Engineer: The target is an RNA-binding S4 domain-containing protein from Actinomycetota: MGGGGDRAGCVIVAAVQEIPIRGHMIRLGQLLQHAGLADSGGAAKQLLLDGAVTVNGEPEARRGRQLHPGDVVTVEGASVRLT

The starting antibody Fv, numbered sequentially along each chain, is: VH: EVQLQESGPSLVKPSQTLSLTCSVTGDSGSFTVWSWIRKFPGNKLEYMGYINLIGRTFYHPSLKSRISITRDTSKNQYYLQLNSVTTEDTATYYCARRFFEYWGQGTSVTVSS VL: DIVLTQSPATLSVTPGDSVSLSCRASQSVDGELHWYQQKSHESPRLLIKYASTSLSGIPSRFSGSGSGTDFTLSINSVETEDFGMYFCQQSFETPLTFGGGTKLEIK

Predicted starting complex, target first:
């Protein structure tokens, strides 16, 4: 829904970035690194353990969680959708 | 199909700034991480850093004071600047997408007086 | 920094031989270890990701194994196009690092 001033910044913050994946699946830890949301595999592991990551709106802690086209991953307010 | 191509000078003098461009074609422009890697004489590879889909960067700690990675998404171009170069920066420079699944052809840069 | 030590530095073989290339990490990288081939005047080519997962289009004679600190790239029945440099690379901890390489050359 709209509100005053949402033109200025809400698009960027609210916008879900799309990430195309090759094939039908990518694991969550791989996605975090490919999107640059984690700088390394160890950083991705810690981010997940800290509870900072949701998949389709639900908390996820497994680095090996399988993701498919249509899934949405959110980290600290930044969202990506797999396509 | 995604193709990456590096461009820039092949010779740079010590203390100057090395500036390279990575041009990407065959891509929707939506992929998220663009990295710079260099290969020194003697086959040593060094990961220099990246820029992600929202413009956040990571830089190798040894380069942090001298490196800048930027982008122009409207041109599908990604840029490397390396300040205050020395002969130790002589290398072949590559850009790459994802964790190194797609690489450019590489551009050879010599730093010499 | 995580140091990756590749051995041997040079491996001289005849086409048809089977070989193993070693990569040892200075600390655990879990399964975040990747293998690249680089032929003369070419860009690196990713062969194996995450220790054992082959990329599409990579010949089946290439396989990877290992976890933690000890990793192996195996090439069953080396072909003439396989000669070149092989590098391992870890993505577990920043800075991301590469091994020093193994040169696979014709005997």
């Amino acid at each position: 829904m709209g509100g005053g001033g949402d033109r200025a910044g809400c698009v960027i913050v609210a916008a879900v970035q799309e990430i195309p994946i090759r094939g039908h699946m990518i694991r969550l830890g791989q996605l975090l690194q490919h999107a640059g949301l984690a700088d390394s595999g160890g950083a991705a592991k810690q981010l997940l353990l800290d509870g900072a990551v949701t998949v389709n709106g639900e908390p996820e802690a497994r680095r090996g969680r399988q993701l498919h086209p249509g899934d949405v991953v959110t980290v600290e307010g930044a969202s990506v959708r797999l396509t | 199909e995604v193709q990456l191509q590096e461009s820039g000078p092949s010779l740079v003098k010590p203390s100057q700034t090395l500036s390279l461009t990575c041009s990407v074609t065959g891509d929707s422009g939506s992929f998220t991480v663009w990295s710079w890697i260099r290969k020194f004489p003697g086959n040593k590879l060094e990961y220099m850093g990246y820029i992600n889909l929202i413009g956040r960067t990571f830089y190798h700690p040894s380069l942090k004071s001298r490196i800048s990675i930027t982008r122009d998404t409207s041109k599908n171009q990604y840029y490397l600047q390396l300040n205050s170069v020395t002969t130790e920066d002589t290398a072949t420079y590559y850009c790459a997408r994802r964790f190194f699944e797609y690489w450019g052809q590489g551009t050879s840069v010599t730093v010499s007086s | 920094d995580i140091v990756l030590t590749q051995s041997p530095a040079t491996l001289s073989v005849t086409p048809g031989d089977s070989v193993s290339l070693s990569c040892r990490a200075s600390q655990s990288v879990d399964g975040e270890l990747h293998w690249y081939q680089q032929k003369s005047h070419e860009s690196p080519r990713l062969l194996i990701k995450y220790a054992s997962t082959s990329l599409s289009g990579i010949p089946s004679r290439f396989s990877g194994s290992g976890s933690g600190t000890d990793f192996t790239l195996s090439i069953n029945s080396v072909e003439t196009e396989d000669f070149g440099m092989y590098f391992c690379q870890q993505s577990f901890e920043t800075p991301l690092t590469f091994g020093g390489g193994t040169k696979l050359e014709i005997k």

Analyst: All structures and binding outcomes here are computed, not measured.

Engineer: Heavy-chain Thr32 in CDR-H1 hydrogen-bonds to the target's His34 and Ala35 backbone, and Leu53 in CDR-H2 touches target Gln17 and Ala35. Suppose we introduce T32K/L53Y. What happens to binding?

Analyst: It probably weakens, and no reliable pose emerges. Both replacements are larger and may crowd target Ala35.

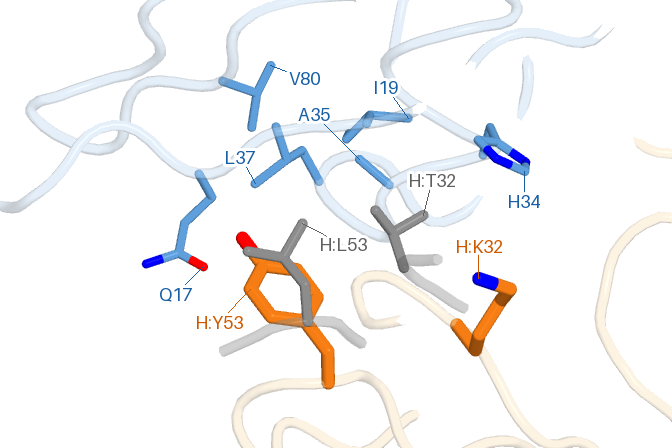
Heavy-chain T32K/L53Y near target His34 and Ala35, with old side chains gray, new ones orange and target residues blue. Only one of the repeated predictions is pictured each time, with dashes for its possible hydrogen bonds; a bond that most other predictions lack is treated as absent in the text.

Engineer: Besides Leu53, CDR-H2 has Phe58, which grazes target Asp39. With heavy-chain L53I/F58K, does the binder hold on differently?

Analyst: Not really, by prediction. Ile53 keeps leucine's contacts, and Lys58 forms a salt bridge with target Asp39 without evident gain. The starting design stays.

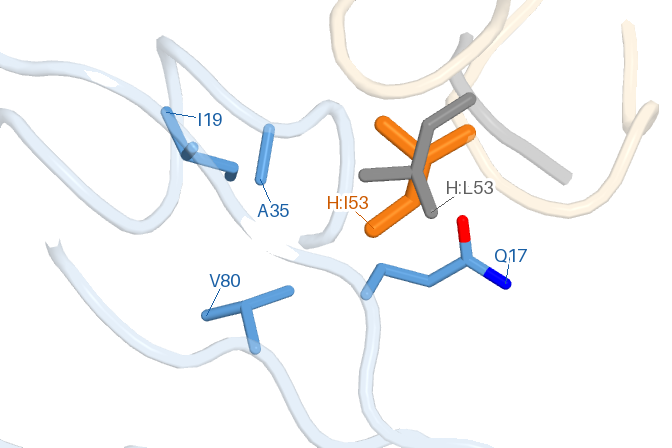
Heavy-chain L53I near target Gln17 and Ala35.

Engineer: Light-chain Glu32 in CDR-L1 pairs with target Arg63 and hydrogen-bonds to Gln33, while Phe92 in CDR-L3 covers target Gly41 and Gly42. Does E32R/F92R make the association less stable?

Analyst: Yes, far less in the prediction, with no dependable placement. The added positive charges plausibly repel target Lys45 and Arg63.

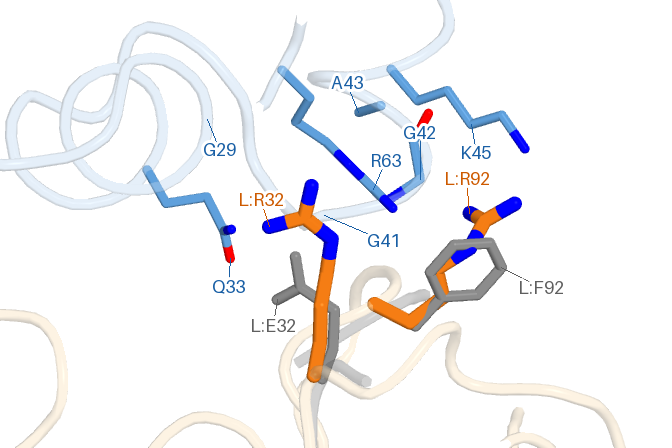
Light-chain E32R/F92R overlaid on the earlier pose, near target Gly41, Lys45 and Arg63.

Engineer: Heavy-chain Tyr50 in CDR-H2 hydrogen-bonds to target Asp39, and light-chain Ser91 bonds to target Gly41 through their backbones. What does heavy-chain Y50R/L53N with light-chain S91D do to the complex?

Analyst: It is predicted to weaken it, leaving the pose uncertain. Losing the tyrosine's bond or leucine's nonpolar contact could contribute, as could burying an aspartate.

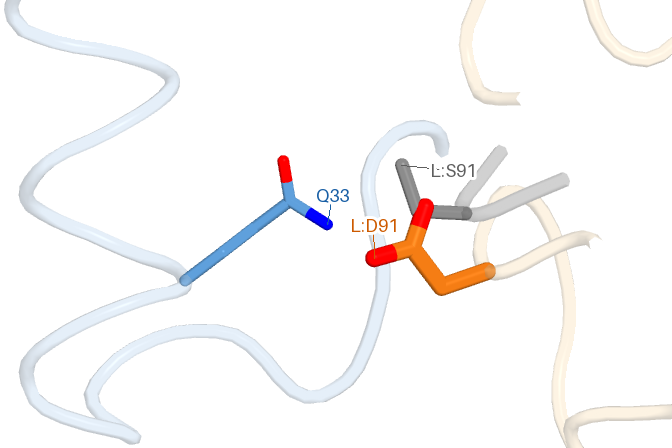
Light-chain S91D near target Gln33.

Engineer: Heavy-chain Tyr102 in CDR-H3 hydrogen-bonds to target Arg22, and light-chain Thr94 touches target Asp39. Does heavy-chain Y102Q with light-chain F92Y/T94R bind less well than the running best?

Analyst: Yes, much less well, the prediction says. Arginine might seem suited to target Asp39, but without a trustworthy pose the cause stays open.

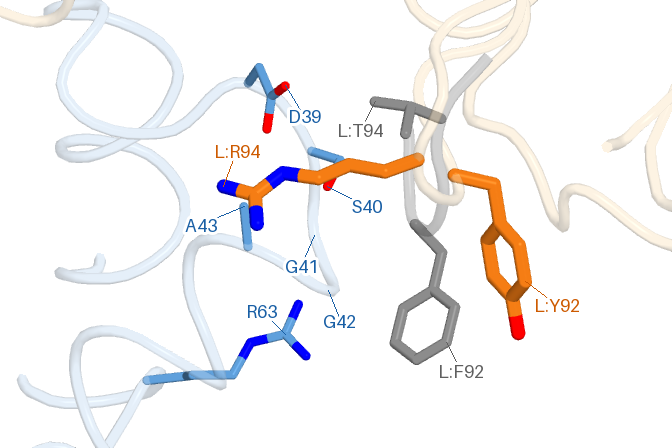
Light-chain F92Y/T94R near target Asp39, Gly41 and Gly42.

Engineer: Heavy-chain Arg56 in CDR-H2 forms a salt bridge with target Asp39. Suppose we combine heavy-chain Y50R/R56H with light-chain S91I?

Analyst: Binding would likely fall sharply, and the pose is unresolved. Both polar partners of target Asp39 change, and isoleucine may crowd the Gly41 backbone bond.

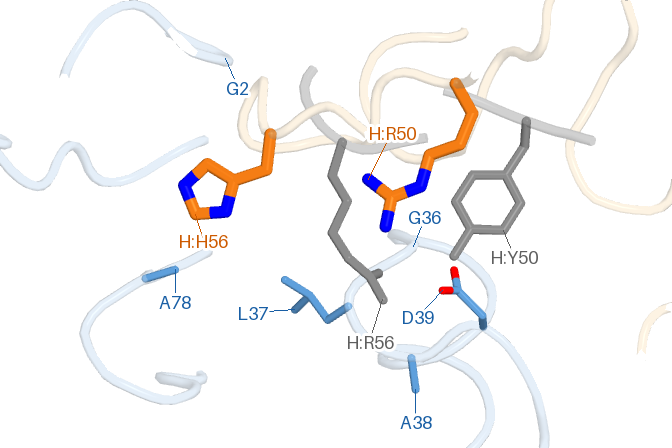
Heavy-chain Y50R/R56H near target Gly36 and Asp39.

Engineer: Heavy-chain Val33 touches target Ala35, heavy-chain Ile54 has no lasting contact, and light-chain Asp30 pairs with target Lys45 and Arg63. Does heavy-chain V33K/I54F with light-chain D30E change the hold?

Analyst: Yes, it is predicted to hold better and becomes the running best. Heavy-chain Lys33 hydrogen-bonds to the target's Gln33 backbone, and Phe54 reaches target Gln17, Leu37, Ala78 and Val80. Light-chain Glu30 keeps both salt bridges, while light-chain Tyr50 and Ser91 gain bonds to target Gln33. An aromatic ring plausibly suits that largely nonpolar patch, though no substitution is isolated.

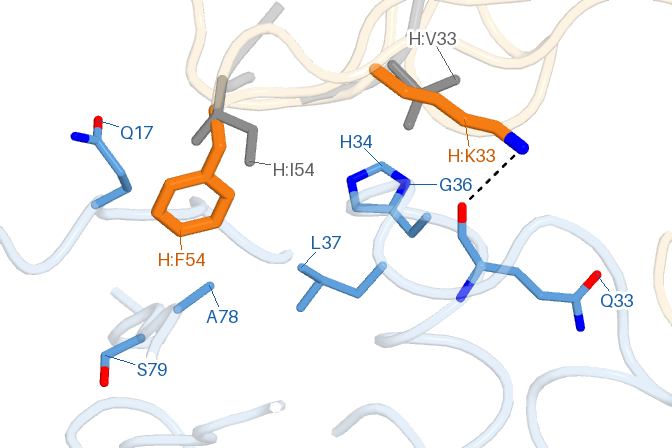
Heavy-chain V33K/I54F near target Gln33, Leu37 and Ala78.

Engineer: Heavy-chain Glu101 in CDR-H3 pairs with target Arg22. Does E101D with light-chain E30I/F92L, at the Lys45 and Gly42 contacts, destabilize the association?

Analyst: Yes, severely in the prediction, and no convincing pose remains. Isoleucine cannot form light-chain Glu30's salt bridges, which is one likely cost.

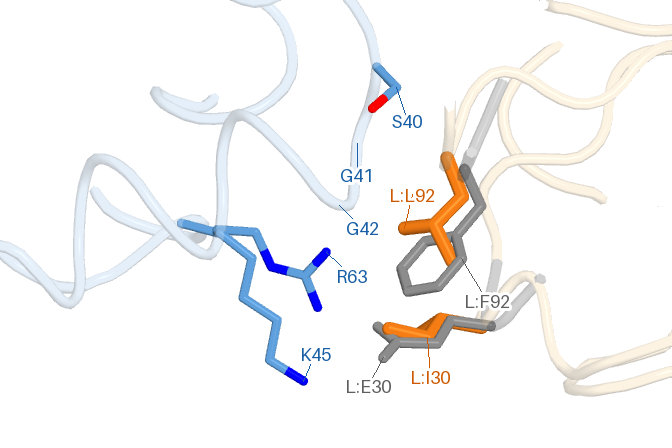
Light-chain E30I/F92L overlaid on the earlier pose, near target Gly42, Lys45 and Arg63.

Engineer: Heavy-chain Thr32 now only brushes target Ile19 and His34, while light-chain Glu32 still bonds to target Gln33. What does heavy-chain T32Q with light-chain E32N do?

Analyst: It greatly weakens the modelled complex, whose arrangement becomes unclear. Glutamine may be too large here, or asparagine too short to reach target Gln33.

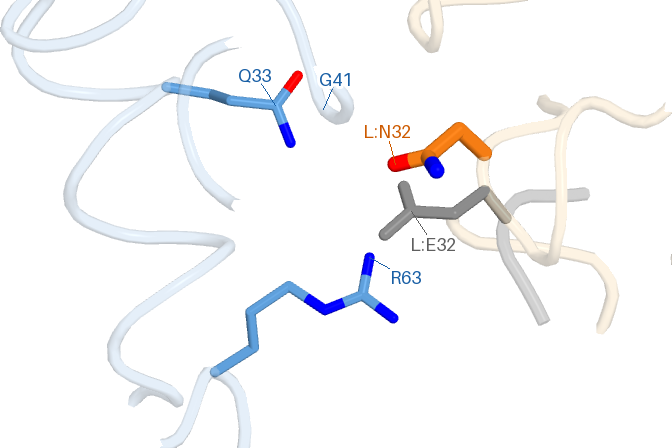
Light-chain E32N near target Gln33, Gly41 and Arg63.

Engineer: In CDR-H3, Arg98 bonds to the target's Pro20 backbone and lies against Arg22, while Phe99 touches target Gln33. Does heavy-chain R98G/F99L bind less well?

Analyst: No, it is predicted to bind better and is carried forward. Gly98 skims target His34, and Leu99 contacts both Gln33 and His34. Relieving repulsion between the arginines may outweigh the accompanying loss of heavy-chain Glu101's salt bridge.

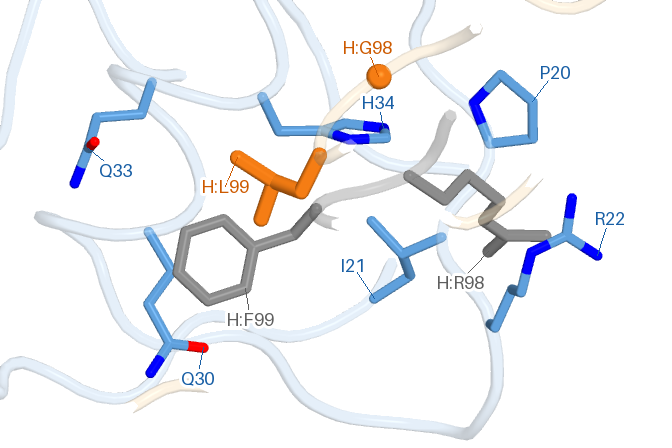
Heavy-chain R98G/F99L near target Arg22, Gln33 and His34.

Engineer: Heavy-chain Asn52 bonds to the target's Gly36 backbone, and heavy-chain Glu101 now only grazes target Arg22 and His34. Suppose we introduce heavy-chain N52S/E101L with light-chain E30R?

Analyst: Binding would probably drop steeply. Ser52 loses the hydrogen bond, Leu101 makes no stable contact, and heavy-chain Tyr50 releases target Asp39. Light-chain Arg30 trades two salt bridges for a like charge beside target Lys45, a likely penalty.

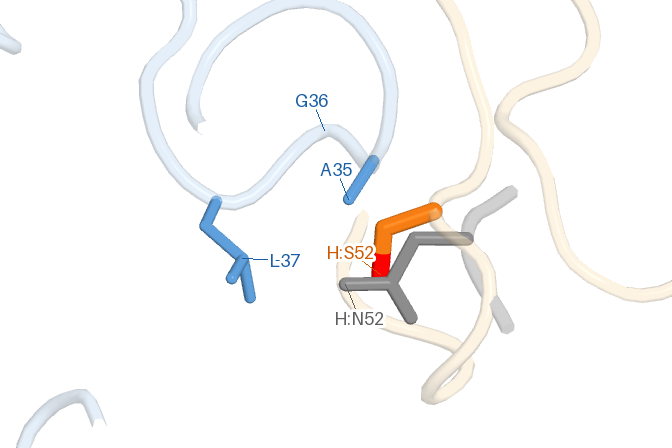
Heavy-chain N52S near target Gly36.

Engineer: Heavy-chain Phe58 rests against target Asp39, and Leu99 against target Gln33 and His34. Does the F58S/L99N mutant hold on differently?

Analyst: Yes, better by prediction, making it the running best. Ser58 hydrogen-bonds to target Asp39, and Asn99 to the target's Gln30 and His34 backbone, though light-chain Tyr50 loses its Gln33 bond. These compact polar side chains seem to satisfy groups that nonpolar ones could only cover.

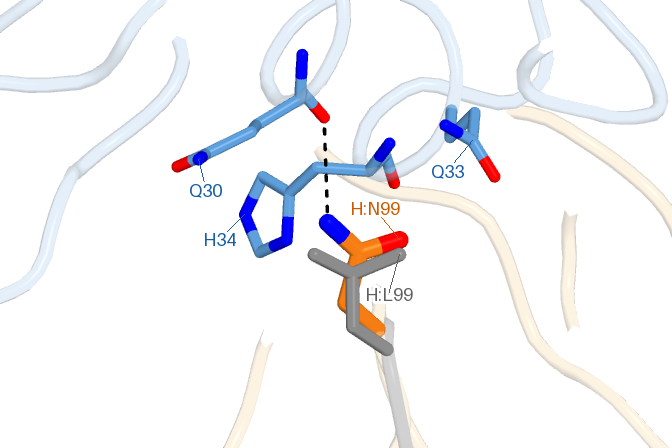
Heavy-chain L99N near target Gln30, Gln33 and His34.

Engineer: Heavy-chain Lys33 grips the target's Gln33 and His34 backbone, Phe54 covers the Leu37 patch, and Arg97 brushes target Pro20 and His34. Does K33S/F54Y/R97G make the association less stable?

Analyst: Yes, far less stable as modelled. Ser33 and Gly97 have no persistent contact, and Tyr54 loses target Gln17 and Val80. Serine presumably lacks lysine's reach, and the added hydroxyl may fit the nonpolar patch poorly.

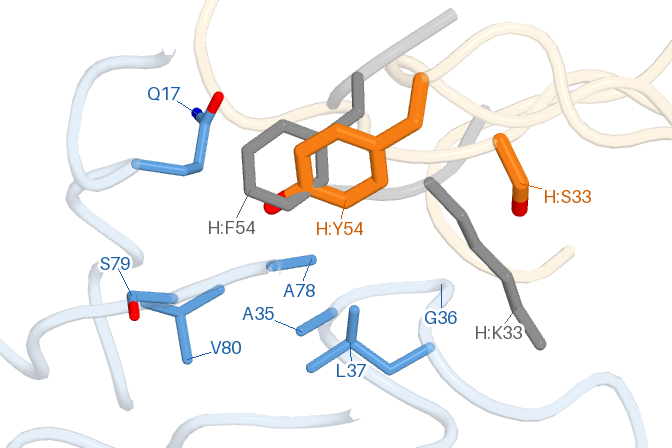
Heavy-chain K33S/F54Y near target Gly36, Leu37 and Ala78.

Engineer: Heavy-chain Phe31 touches target Gln17 and Glu18, and Thr32 meets Ile19 and His34. Light-chain Leu55 in CDR-L2 grazes target Arg22. What does heavy-chain F31S/T32A with light-chain L55E do?

Analyst: It strengthens the predicted complex and is kept. Light-chain Glu55 forms a salt bridge with target Arg22. On the heavy chain, Ser31 meets target Pro20, Ala32 keeps His34, and Leu53 gains Ile19. Charge pairing and a less bulky CDR-H1 may both help.

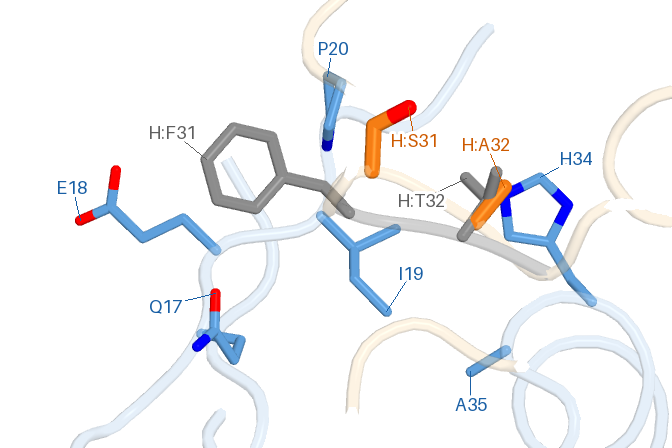
Heavy-chain F31S/T32A near target Ile19, Pro20 and His34.

Engineer: Light-chain Glu32 pairs with target Arg63, Phe92 covers target Gly41 and Gly42, and Thr53 has no regular partner. Does light-chain E32Q/T53E/F92Q bind less well?

Analyst: No, about as well in the prediction, so the running best stands. Glu53 gains a salt bridge with target Arg27. Gln32 loses target Arg63 but still bonds to Gln33, and Gln92 retains the backbone bonds to target Ser40 and Gly42.

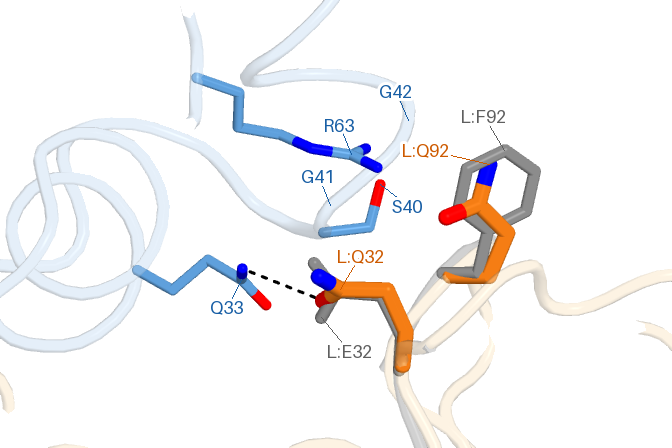
Light-chain E32Q/F92Q near target Gln33, Gly42 and Arg63.

Engineer: Suppose we introduce only light-chain E32Q/F92Q, at those same contacts?

Analyst: Probably little change, and the running best stays. The glutamines keep the same hydrogen bonds, so Glu53's bridge apparently added little. Those bonds seem to matter more than light-chain Glu32's charge or Phe92's ring.

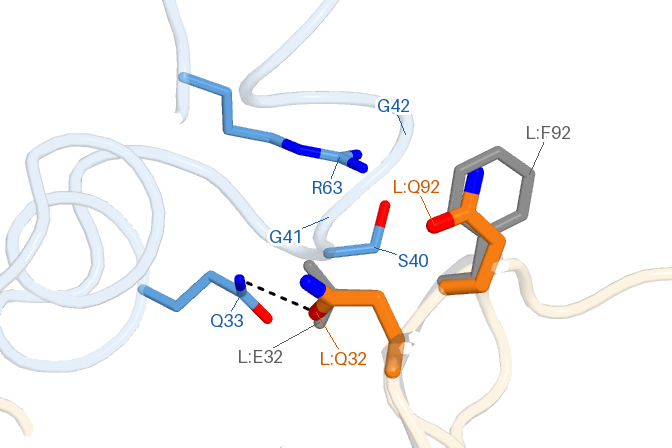
Light-chain E32Q/F92Q near target Ser40, Gly41 and Arg63.

Engineer: Heavy-chain Lys33 bonds to the target's Gln33 backbone, and Ser58 to target Asp39. Does K33D/S58M change the hold?

Analyst: Yes, it is predicted to lose much of its hold, with no credible pose. Aspartate cannot donate lysine's bond to a backbone carbonyl, and methionine lacks serine's hydroxyl; either could matter.

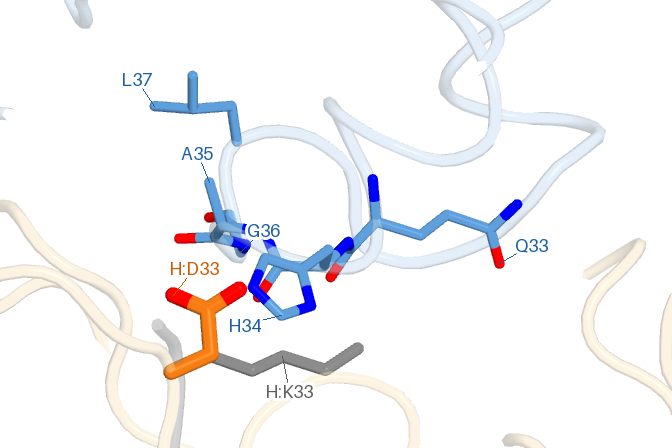
Heavy-chain K33D overlaid on the earlier pose, near target Gln33, His34 and Gly36.

Engineer: Which design is best overall?

Analyst: The one carrying heavy-chain F31S/T32A/V33K/I54F/F58S/R98G/F99N and light-chain D30E/L55E. It is predicted to bind far better than the start, with a confidently modelled interface.

Its sequence is: VH: EVQLQESGPSLVKPSQTLSLTCSVTGDSGSSAKWSWIRKFPGNKLEYMGYINLFGRTSYHPSLKSRISITRDTSKNQYYLQLNSVTTEDTATYYCARGNFEYWGQGTSVTVSS VL: DIVLTQSPATLSVTPGDSVSLSCRASQSVEGELHWYQQKSHESPRLLIKYASTSESGIPSRFSGSGSGTDFTLSINSVETEDFGMYFCQQSFETPLTFGGGTKLEIK

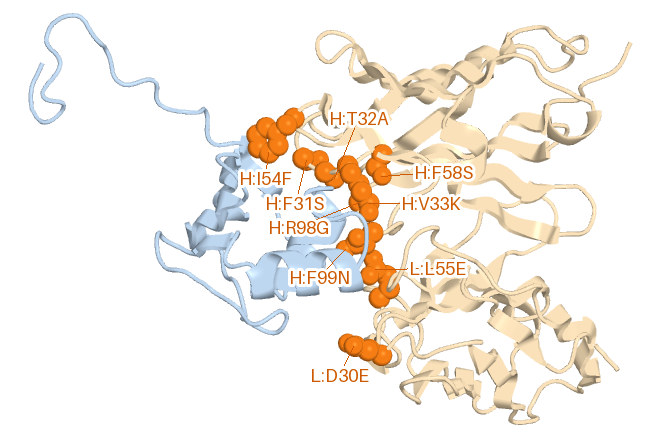
The whole final complex, with the target pale blue, the binder pale orange and side chains that differ from the start as orange spheres.

Engineer: What does this target want from a binder?

Analyst: The predictions favor hydrogen-bond donors along the target's backbone from Gln30 to Gly36, supplied by heavy-chain Lys33, Tyr50, Asn52 and Asn99. Heavy-chain Tyr50 and Ser58 offer hydroxyls to target Asp39. Nonpolar heavy-chain Leu53 and Phe54 cover the surface around target Ile19, Leu37 and Val80, beside small residues at heavy-chain 31 and 32.

On the light chain, they favor acids at 30, facing target Lys45 and Arg63, and at 55, facing Arg22. Light-chain 32 can be glutamate or glutamine, bonding to target Gln33, while 91 and 92 hold the target's Ser40 to Gly42 stretch largely through backbone bonds.

They disfavor positive charge facing those basic target residues, bulk at heavy-chain 32, and giving up heavy-chain Lys33 or Tyr50. An extra salt bridge does not guarantee a predicted gain, and because substitutions came in groups, these individual preferences remain inferences.